# Side-chain swaps in an antibody Fv against archaeal SRP19

The target was the archaeal signal recognition particle 19 kDa protein (SRP19): MSSKKPTVIYPEYFDVRLKRSEGRKVPASEAVKSPNIDELSIILSKLGCDFSISESRHPSNWASSKGCLKVNAQFSKTQLLHKLGAGLKELRKTN

The starting binder was an antibody Fv: VH: EVQLQQSGAELVKPGASVKLSCTASGFDIKKAFMHWVKQRPEQGLEWIGRIIPEYGIIRYDPKFQGKATITADTSSNSAYLQVSSLTSEDTAVYYCARSYVGQRDLPYWGQGTSVTVSS VL: DIQMTQTTSSLSASLGDRVTISCRASQDLDYKLNWYQQKPDGTVKLLIYYADKLQSGVPSRFSGSGSGTDYSLTISNLEQEDVATYFCQQSYGLAFTFGGGTKLEIK

Predicted starting complex, target first:
């Protein structure tokens, strides 16, 4: 059942400072300022997802070296985006 | 008080491997990211990589992929760096450092371990 | 790789002086730039994070500024204990990179 290609996740998907046209893919209520690969890796690990980190750049931010995550998950991309956004909000609440 | 205590100086031969240790006190390494940084004599600092000990997630700078191996042992509250196939280019001081979870600055550093590779 | 350049490798100044150390990145860092002090004995200390935020316990005579590709560390009212090498470090990319360092001496 896991024969589909990995879902590609960019940190920009969750950046509250970006417009949807600039690459944000979640509503502002599920976004944070300056999300990073390390935070997303923690959340994916908590979700039990297998993933790898890649140096591929987000298409709307060609000069960026932030990288991306290639995720092997049973979730749809939409479900994964929601879970990651919620996870980022929770992670930012820790002391 | 947060402290990172590193293992003692090493004198090693080319082609060998060395394993350096970094033991934390004042915090649990499961609540941190543990980093390694190399400094060659009279040169700048090079980030080697980091481990997230709670999840076992490791990232290396590509220059050190295959050269360095980072591990952690949460029961001894320690992180380790193994450097293999040693050459004169590996003669350096190696620092461990801690960042808070999800943070990307290094507020806490160990004292450094000097490794000398000589024939 | 994001290249970090500190064009001044060595700097000499007098007690009480105001000195500025520059750091240039090969791309926009979005303020993800930190400054470190390395004392002659090898001790390393974080001074400034996120371009201009002062780390706890660091004297207020240290300050950071800049944006985009150009960043600076300023030390006002230079003291003897400030003899050290100063490194910038970008935290934007997947791998961290450091500038080559600026060695500060007191004449």
């Amino acid at each position: 059942m896991s024969s589909k290609k990995p879902t590609v996740i960019y940190p920009e998907y969750f950046d509250v400072r970006l417009k949807r046209s600039e690459g944000r893919k979640v509503p502002a209520s599920e976004a944070v300022k300056s999300p990073n690969i390390d935070e997303l890796s923690i959340i994916l690990s908590k979700l039990g997802c297998d993933f790898s980190i890649s140096e591929s750049r987000h298409p709307s931010n060609w000069a960026s070296s932030k990288g991306c995550l290639k995720v092997n998950a049973q979730f749809s991309k939409t479900q994964l985006l929601h879970k990651l956004g919620a996870g980022l909000k929770e992670l930012r609440k820790t002391n | 008080e947060v402290q990172l205590q590193q293992s003692g100086a090493e004198l090693v031969k080319p082609g060998a491997s060395v394993k350096l240790s970094c033991t934390a006190s004042g915090f649990d390494i499961k609540k941190a990211f543990m980093h390694w940084v190399k400094q060659r004599p009279e040169q700048g600092l090079e980030w080697i990589g980091r481990i997230i000990p709670e999840y076992g997630i490791i990232r290396y700078d590509p220059k050190f992929q295959g050269k360095a191996t980072i591990t952690a042992d949460t029961s001894s509250n320690s992180a380790y760096l193994q450097v293999s196939s040693l050459t004169s280019e590996d003669t350096a001081v190696y620092y461990c450092a801690r960042s808070y979870v999800g943070q990307r600055d290094l507020p806490y550093w160990g004292q450094g371990t000097s490794v000398t590779v000589s024939s | 790789d994001i290249q970090m350049t500190q064009t001044t490798s060595s700097l000499s100044a007098s007690l009480g002086d105001r000195v500025t150390i520059s750091c240039r990145a090969s791309q926009d860092l979005d303020y993800k730039l930190n400054w470190y002090q390395q004392k002659p004995d090898g001790t390393v200390k974080l001074l400034i994070y996120y371009a201009d935020k002062l780390q706890s316990g660091v004297p207020s005579r240290f300050s950071g500024s800049g944006s985009g590709t150009d960043y600076s560390l300023t030390i006002s009212n230079l003291e003897q204990e400030d003899v050290a090498t100063y490194f910038c470090q970008q935290s934007y990319g997947l791998a961290f990179t450091f500038g080559g360092g600026t060695k500060l001496e007191i004449k």

Binder residues carry the prefix H: (heavy) or L: (light), and target residues carry none. Numbering is sequential along each chain rather than by an antibody scheme.

The heavy chain faced a helical surface bearing D38, S41, I42, S45 and K46. The light chain met R17, S34 and the loop from A63 to G67, and both chains reached I53 and E55. All structures and changes in binding described here were computed, not measured.

## Round 1

The swap L:D30->H replaced a CDR-L1 aspartate that formed a salt bridge with R17. The resulting binder was predicted to bind far less avidly than the starting Fv, which remained the working design. It could not be placed reliably on the target, plausibly because histidine lacks the negative charge that complemented R17.

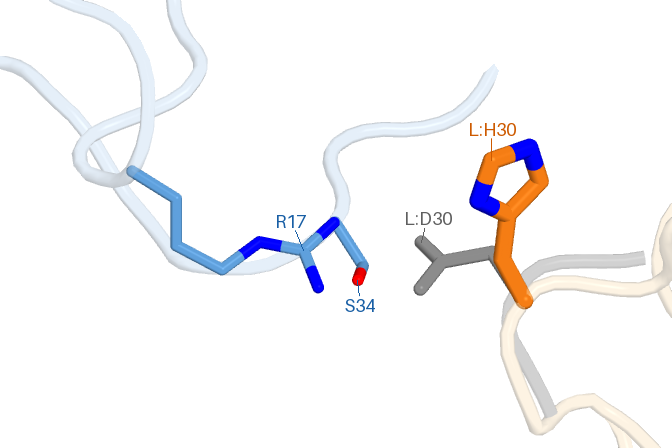
L:D30->H beside R17 and S34, with the old side chain gray, the new one orange and target residues blue. Each close-up shows one of several predicted models, with close polar atoms joined by dashes; some don't hold up in repeat predictions, and the text doesn't count them.

## Round 2

In CDR-L3, L:Y92->H exchanged a tyrosine that hydrogen-bonded to S64 and lay against S64, S65 and K66. Taken alone, the variant was expected to bind about as tightly as the working design and was not kept. Histidine preserved the hydrogen bond and the K66 contact, which apparently sufficed.

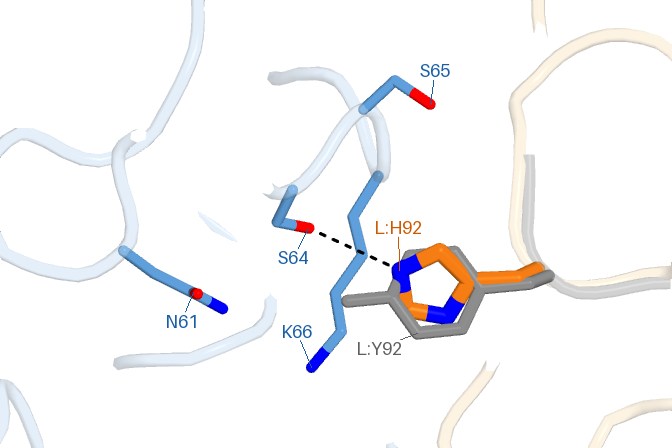
L:Y92->H beside S64, S65 and K66.

## Round 3

L:Y92->R put a flexible cation in place of the same ring on the S64 loop. It made no appreciable difference to predicted binding and was set aside. Arginine only grazed S65 and K66, so the contacts did not explain why it was tolerated.

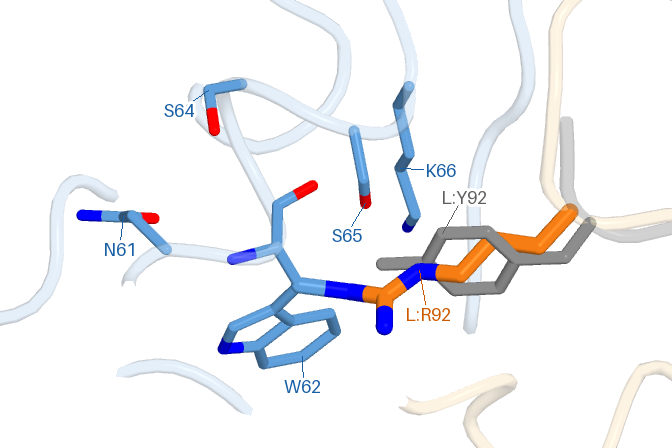
L:Y92->R near W62, S64, S65 and K66.

## Round 4

H:F33->I replaced a CDR-H1 phenylalanine resting against D38 and I42. This binder was predicted to bind more avidly and became the working design. Isoleucine touched only D38, while H:I52 gained contact with D38 and H:G102 lost its backbone hydrogen bond to N36. The smaller side chain may have let its neighbours settle against the helix.

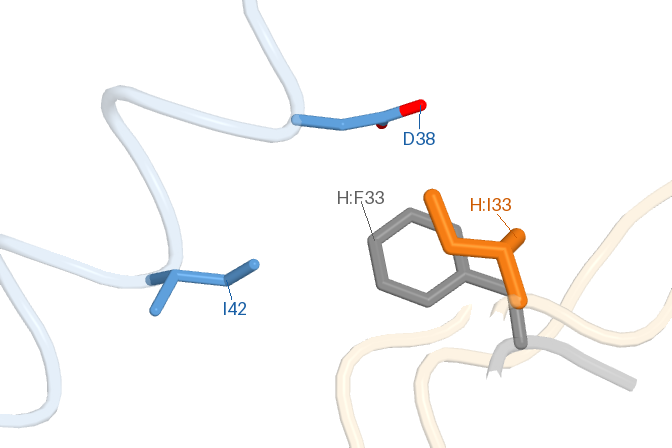
H:F33->I beside D38 and I42.

## Round 5

H:I57->T and L:L94->V came together. The CDR-H2 isoleucine had touched S41 and I42; the CDR-L3 leucine had nestled among I37, I53, E55, K66 and G67, its backbone hydrogen-bonded to that of S65. The variant was expected to bind less tightly than the working design and was dropped. Threonine merely brushed S45 and F51, valine retained only I53 and E55, and H:I52 lost D38. Reduced hydrophobic contact was the likely cause, though neither swap could be singled out.

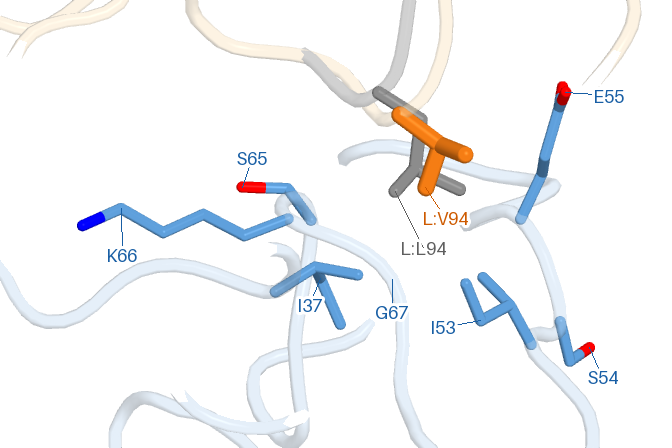
L:L94->V among I37, I53, E55 and K66.

## Round 6

H:V101->Y enlarged a CDR-H3 valine lying against E39 and I42. Modelled binding hardly changed, and valine stayed. Tyrosine contacted I42 and L91 and made a backbone hydrogen bond to N36, perhaps only offsetting the lost E39 contact.

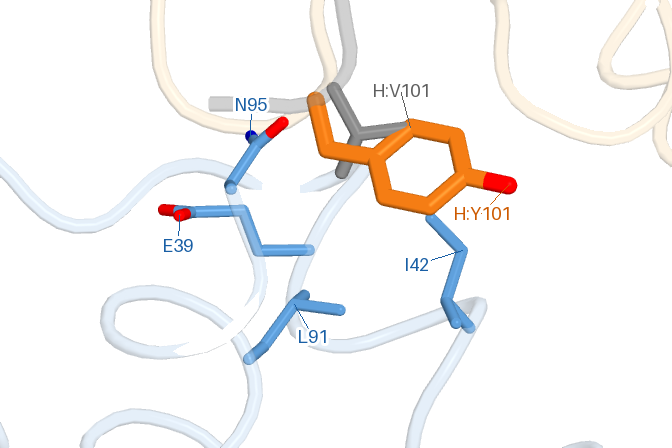
H:V101->Y near E39, I42 and L91.

## Round 7

H:Y55->M and H:I57->V altered two CDR-H2 residues, the first covering I42, S45 and K46, the second S41 and I42. The binder with both was predicted to bind far less avidly than the working design and was discarded. No dependable bound arrangement emerged. Removing a broad ring while shortening its neighbour may have left too little surface against the helix.

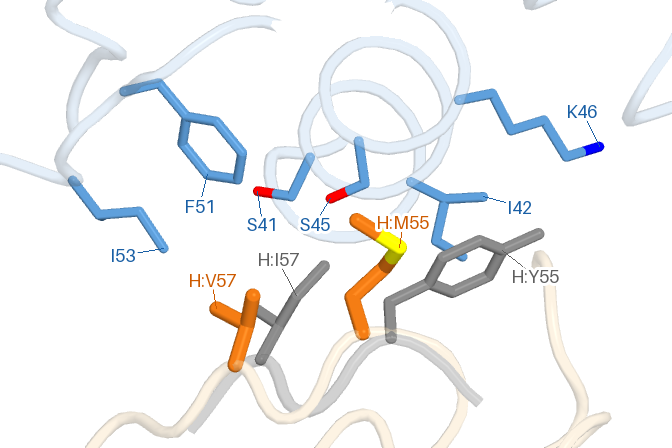
H:Y55->M and H:I57->V, overlaid on the earlier design's pose, near S41, I42, S45 and K46.

## Round 8

L:D30->G removed the partner of R17, while L:K32->R changed a lysine that hydrogen-bonded to S34 near the like charges of R17 and K66. The variant was expected to bind far less tightly than the working design and was rejected. Its position on the target was uncertain. As in round 1, losing the carboxylate beside this basic patch was a likely cause, although arginine or glycine's flexibility could have contributed.

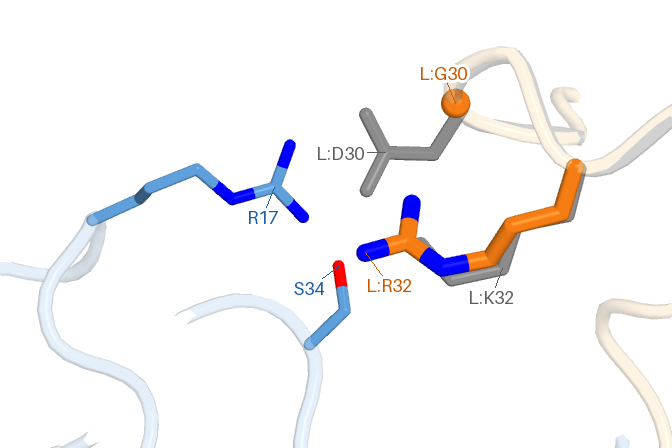
L:D30->G and L:K32->R, overlaid on the earlier design's pose, near R17 and S34.

## Round 9

L:Y92->K replaced the tyrosine then hydrogen-bonded to S64 and resting on S64 and K66. It impaired predicted binding, so tyrosine remained. Lysine scarcely reached either residue. Because arginine had been tolerated with equally sparse contacts, neither charge nor lost packing alone explained the result.

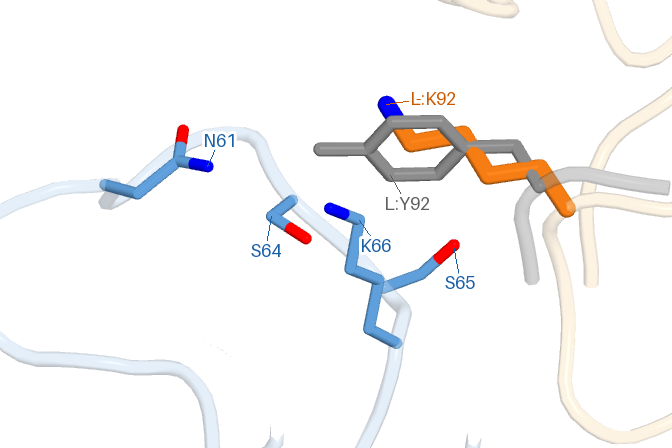
L:Y92->K beside S64, S65 and K66.

## Round 10

L:G93->Y added a ring to a CDR-L3 glycine that only skimmed S65. The binder was predicted to bind far less avidly than the working design and was abandoned. It found no convincing placement. Tyrosine may have crowded the target loop or distorted the backbone between L:Y92 and L:L94.

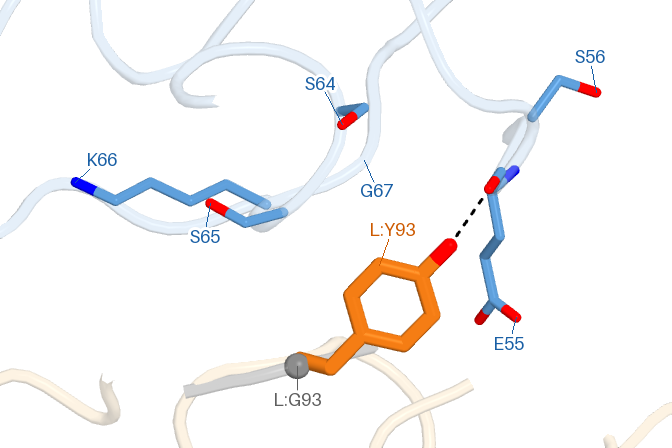
L:G93->Y near E55, S64, S65 and K66.

## Round 11

H:V101->E changed the valine against E39 and I42, and L:Y50->H changed a CDR-L2 tyrosine at the fringe of R17 and K33. The variant was expected to bind about as tightly as the working design and was not adopted. Glutamate kept the I42 contact, while histidine made no lasting one. H:G102 regained its hydrogen bond to N36 as H:I52 lost D38, so small effects may have cancelled.

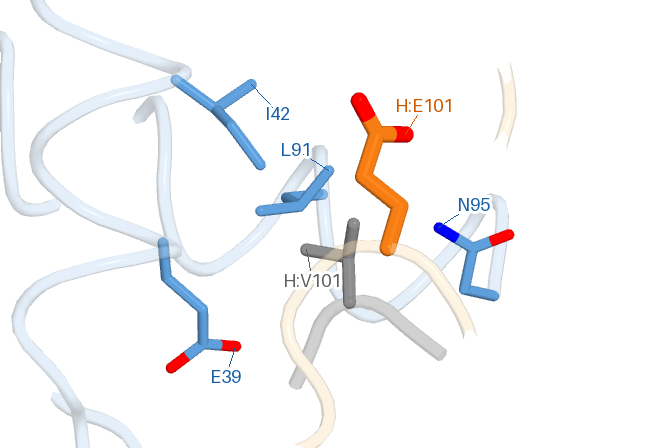
H:V101->E near E39, I42 and L91.

## Round 12

H:I52->V shortened a CDR-H2 residue touching D38 and I42, and L:Y92->K again removed the ring beside S64 and K66. The pair severely impaired predicted binding and was dropped. No trustworthy complex was obtained. Since lysine alone had cost less, trimming H:I52 probably added to the loss, at least in this combination.

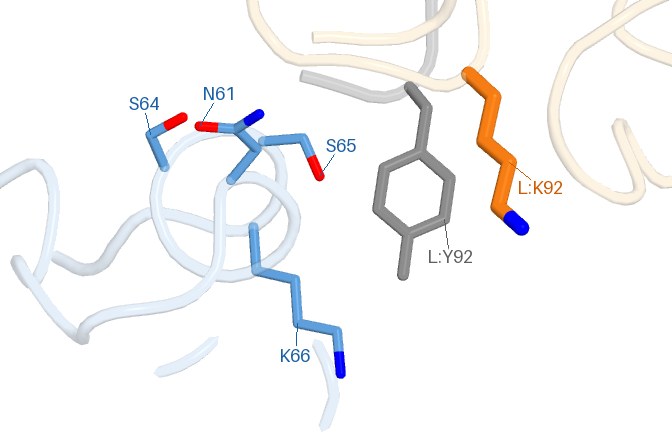
L:Y92->K near N61, S64, S65 and K66.

## Round 13

H:I57->L moved the branch point of the side chain lying against S41 and I42. The binder was predicted to bind more avidly and became the working design. Leucine touched the same two residues, so the contacts offered no clear explanation; its shape may simply have fitted the helix better.

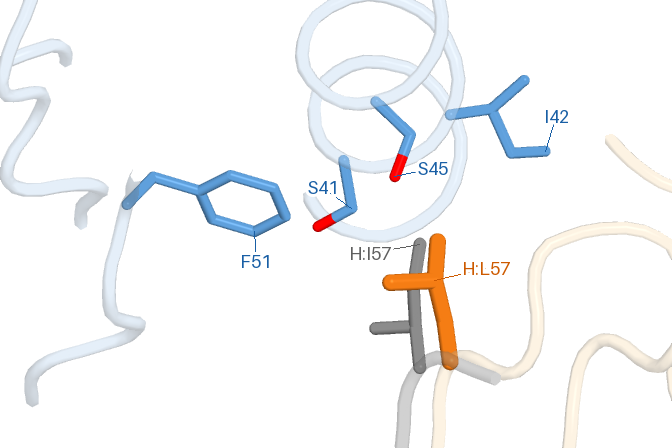
H:I57->L beside S41, I42, S45 and F51.

## Round 14

H:G102->F replaced a CDR-H3 glycine in glancing contact with N36, E39 and R92. Taken alone, the variant was expected to bind about as tightly as the working design, and glycine stayed. Phenylalanine lay against E39, R92 and N95, while H:V101 exchanged L91 for E39 and L:K32 no longer sat close to K66. Covering such polar residues with a nonpolar ring presumably brought little benefit.

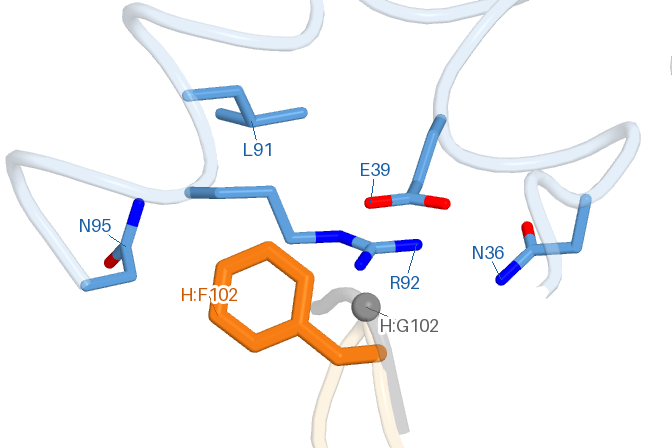
H:G102->F near N36, E39, R92 and N95.

## Round 15

H:V101->I extended the valine then touching I42 and L91, and H:Q103->K changed a CDR-H3 glutamine with no persistent target contact. Together they improved predicted binding, and both entered the working design. Isoleucine kept I42 and L91 and also reached N95, whereas lysine found no stable partner. Fuller packing was a plausible reason, but a longer-range effect of the added charge could not be excluded.

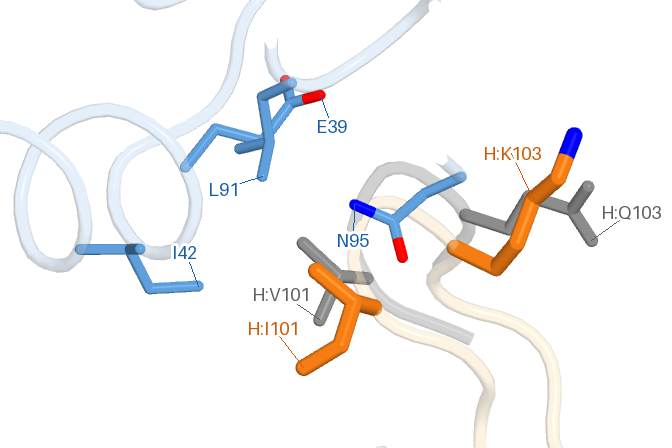
H:V101->I and H:Q103->K near E39, I42, L91 and N95.

## Round 16

L:S91->G removed a CDR-L3 side chain that did not consistently touch the target. It left predicted binding essentially unchanged and was not retained. Glycine made no regular contact either, probably explaining the indifference.

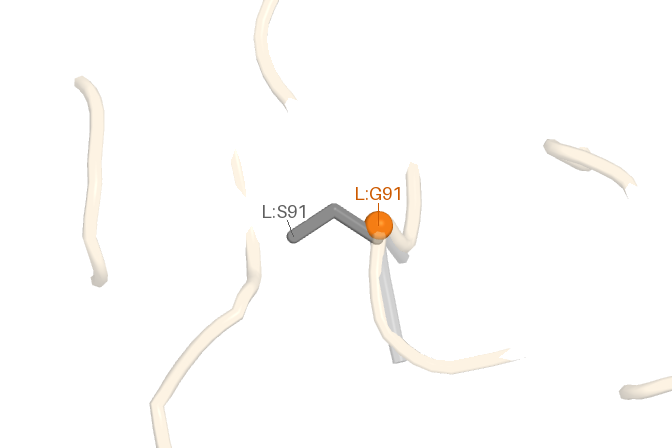
L:S91->G, with no target residue close enough to be drawn.

## The final design and the target's preferences

The best design carried H:F33->I, H:I57->L, H:V101->I and H:Q103->K. Its interface was modelled with confidence, and it was predicted to bind far better than the starting Fv.

Its sequence was: VH: EVQLQQSGAELVKPGASVKLSCTASGFDIKKAIMHWVKQRPEQGLEWIGRIIPEYGLIRYDPKFQGKATITADTSSNSAYLQVSSLTSEDTAVYYCARSYIGKRDLPYWGQGTSVTVSS VL: DIQMTQTTSSLSASLGDRVTISCRASQDLDYKLNWYQQKPDGTVKLLIYYADKLQSGVPSRFSGSGSGTDYSLTISNLEQEDVATYFCQQSYGLAFTFGGGTKLEIK

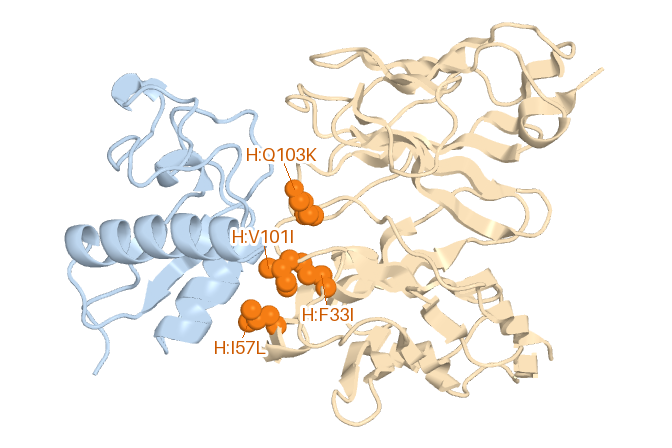
The final complex, with the target pale blue, the binder pale orange and side chains differing from the start as orange spheres.

The predictions favored hydrophobic cover over the helix around I42, supplied by H:I52, H:Y55, H:L57 and H:I101, with isoleucine preferred to phenylalanine at H:33. Complementary charges accompanied this patch: H:R50 and H:R104, neither of them varied, paired with D38, and an acidic L:D30 paired with R17. Along the S65 loop, the favored design kept hydrogen bonds from L:Q27, glycine at L:93 and leucine at L:94. L:92 accepted tyrosine, histidine or arginine, and H:101 also tolerated varied side chains.

The predictions argued against removing the charge at L:30, adding a bulky ring at L:93 or placing lysine at L:92. They also disfavored trimming H:52, H:55, H:57 or L:94, although those swaps were tested only in pairs.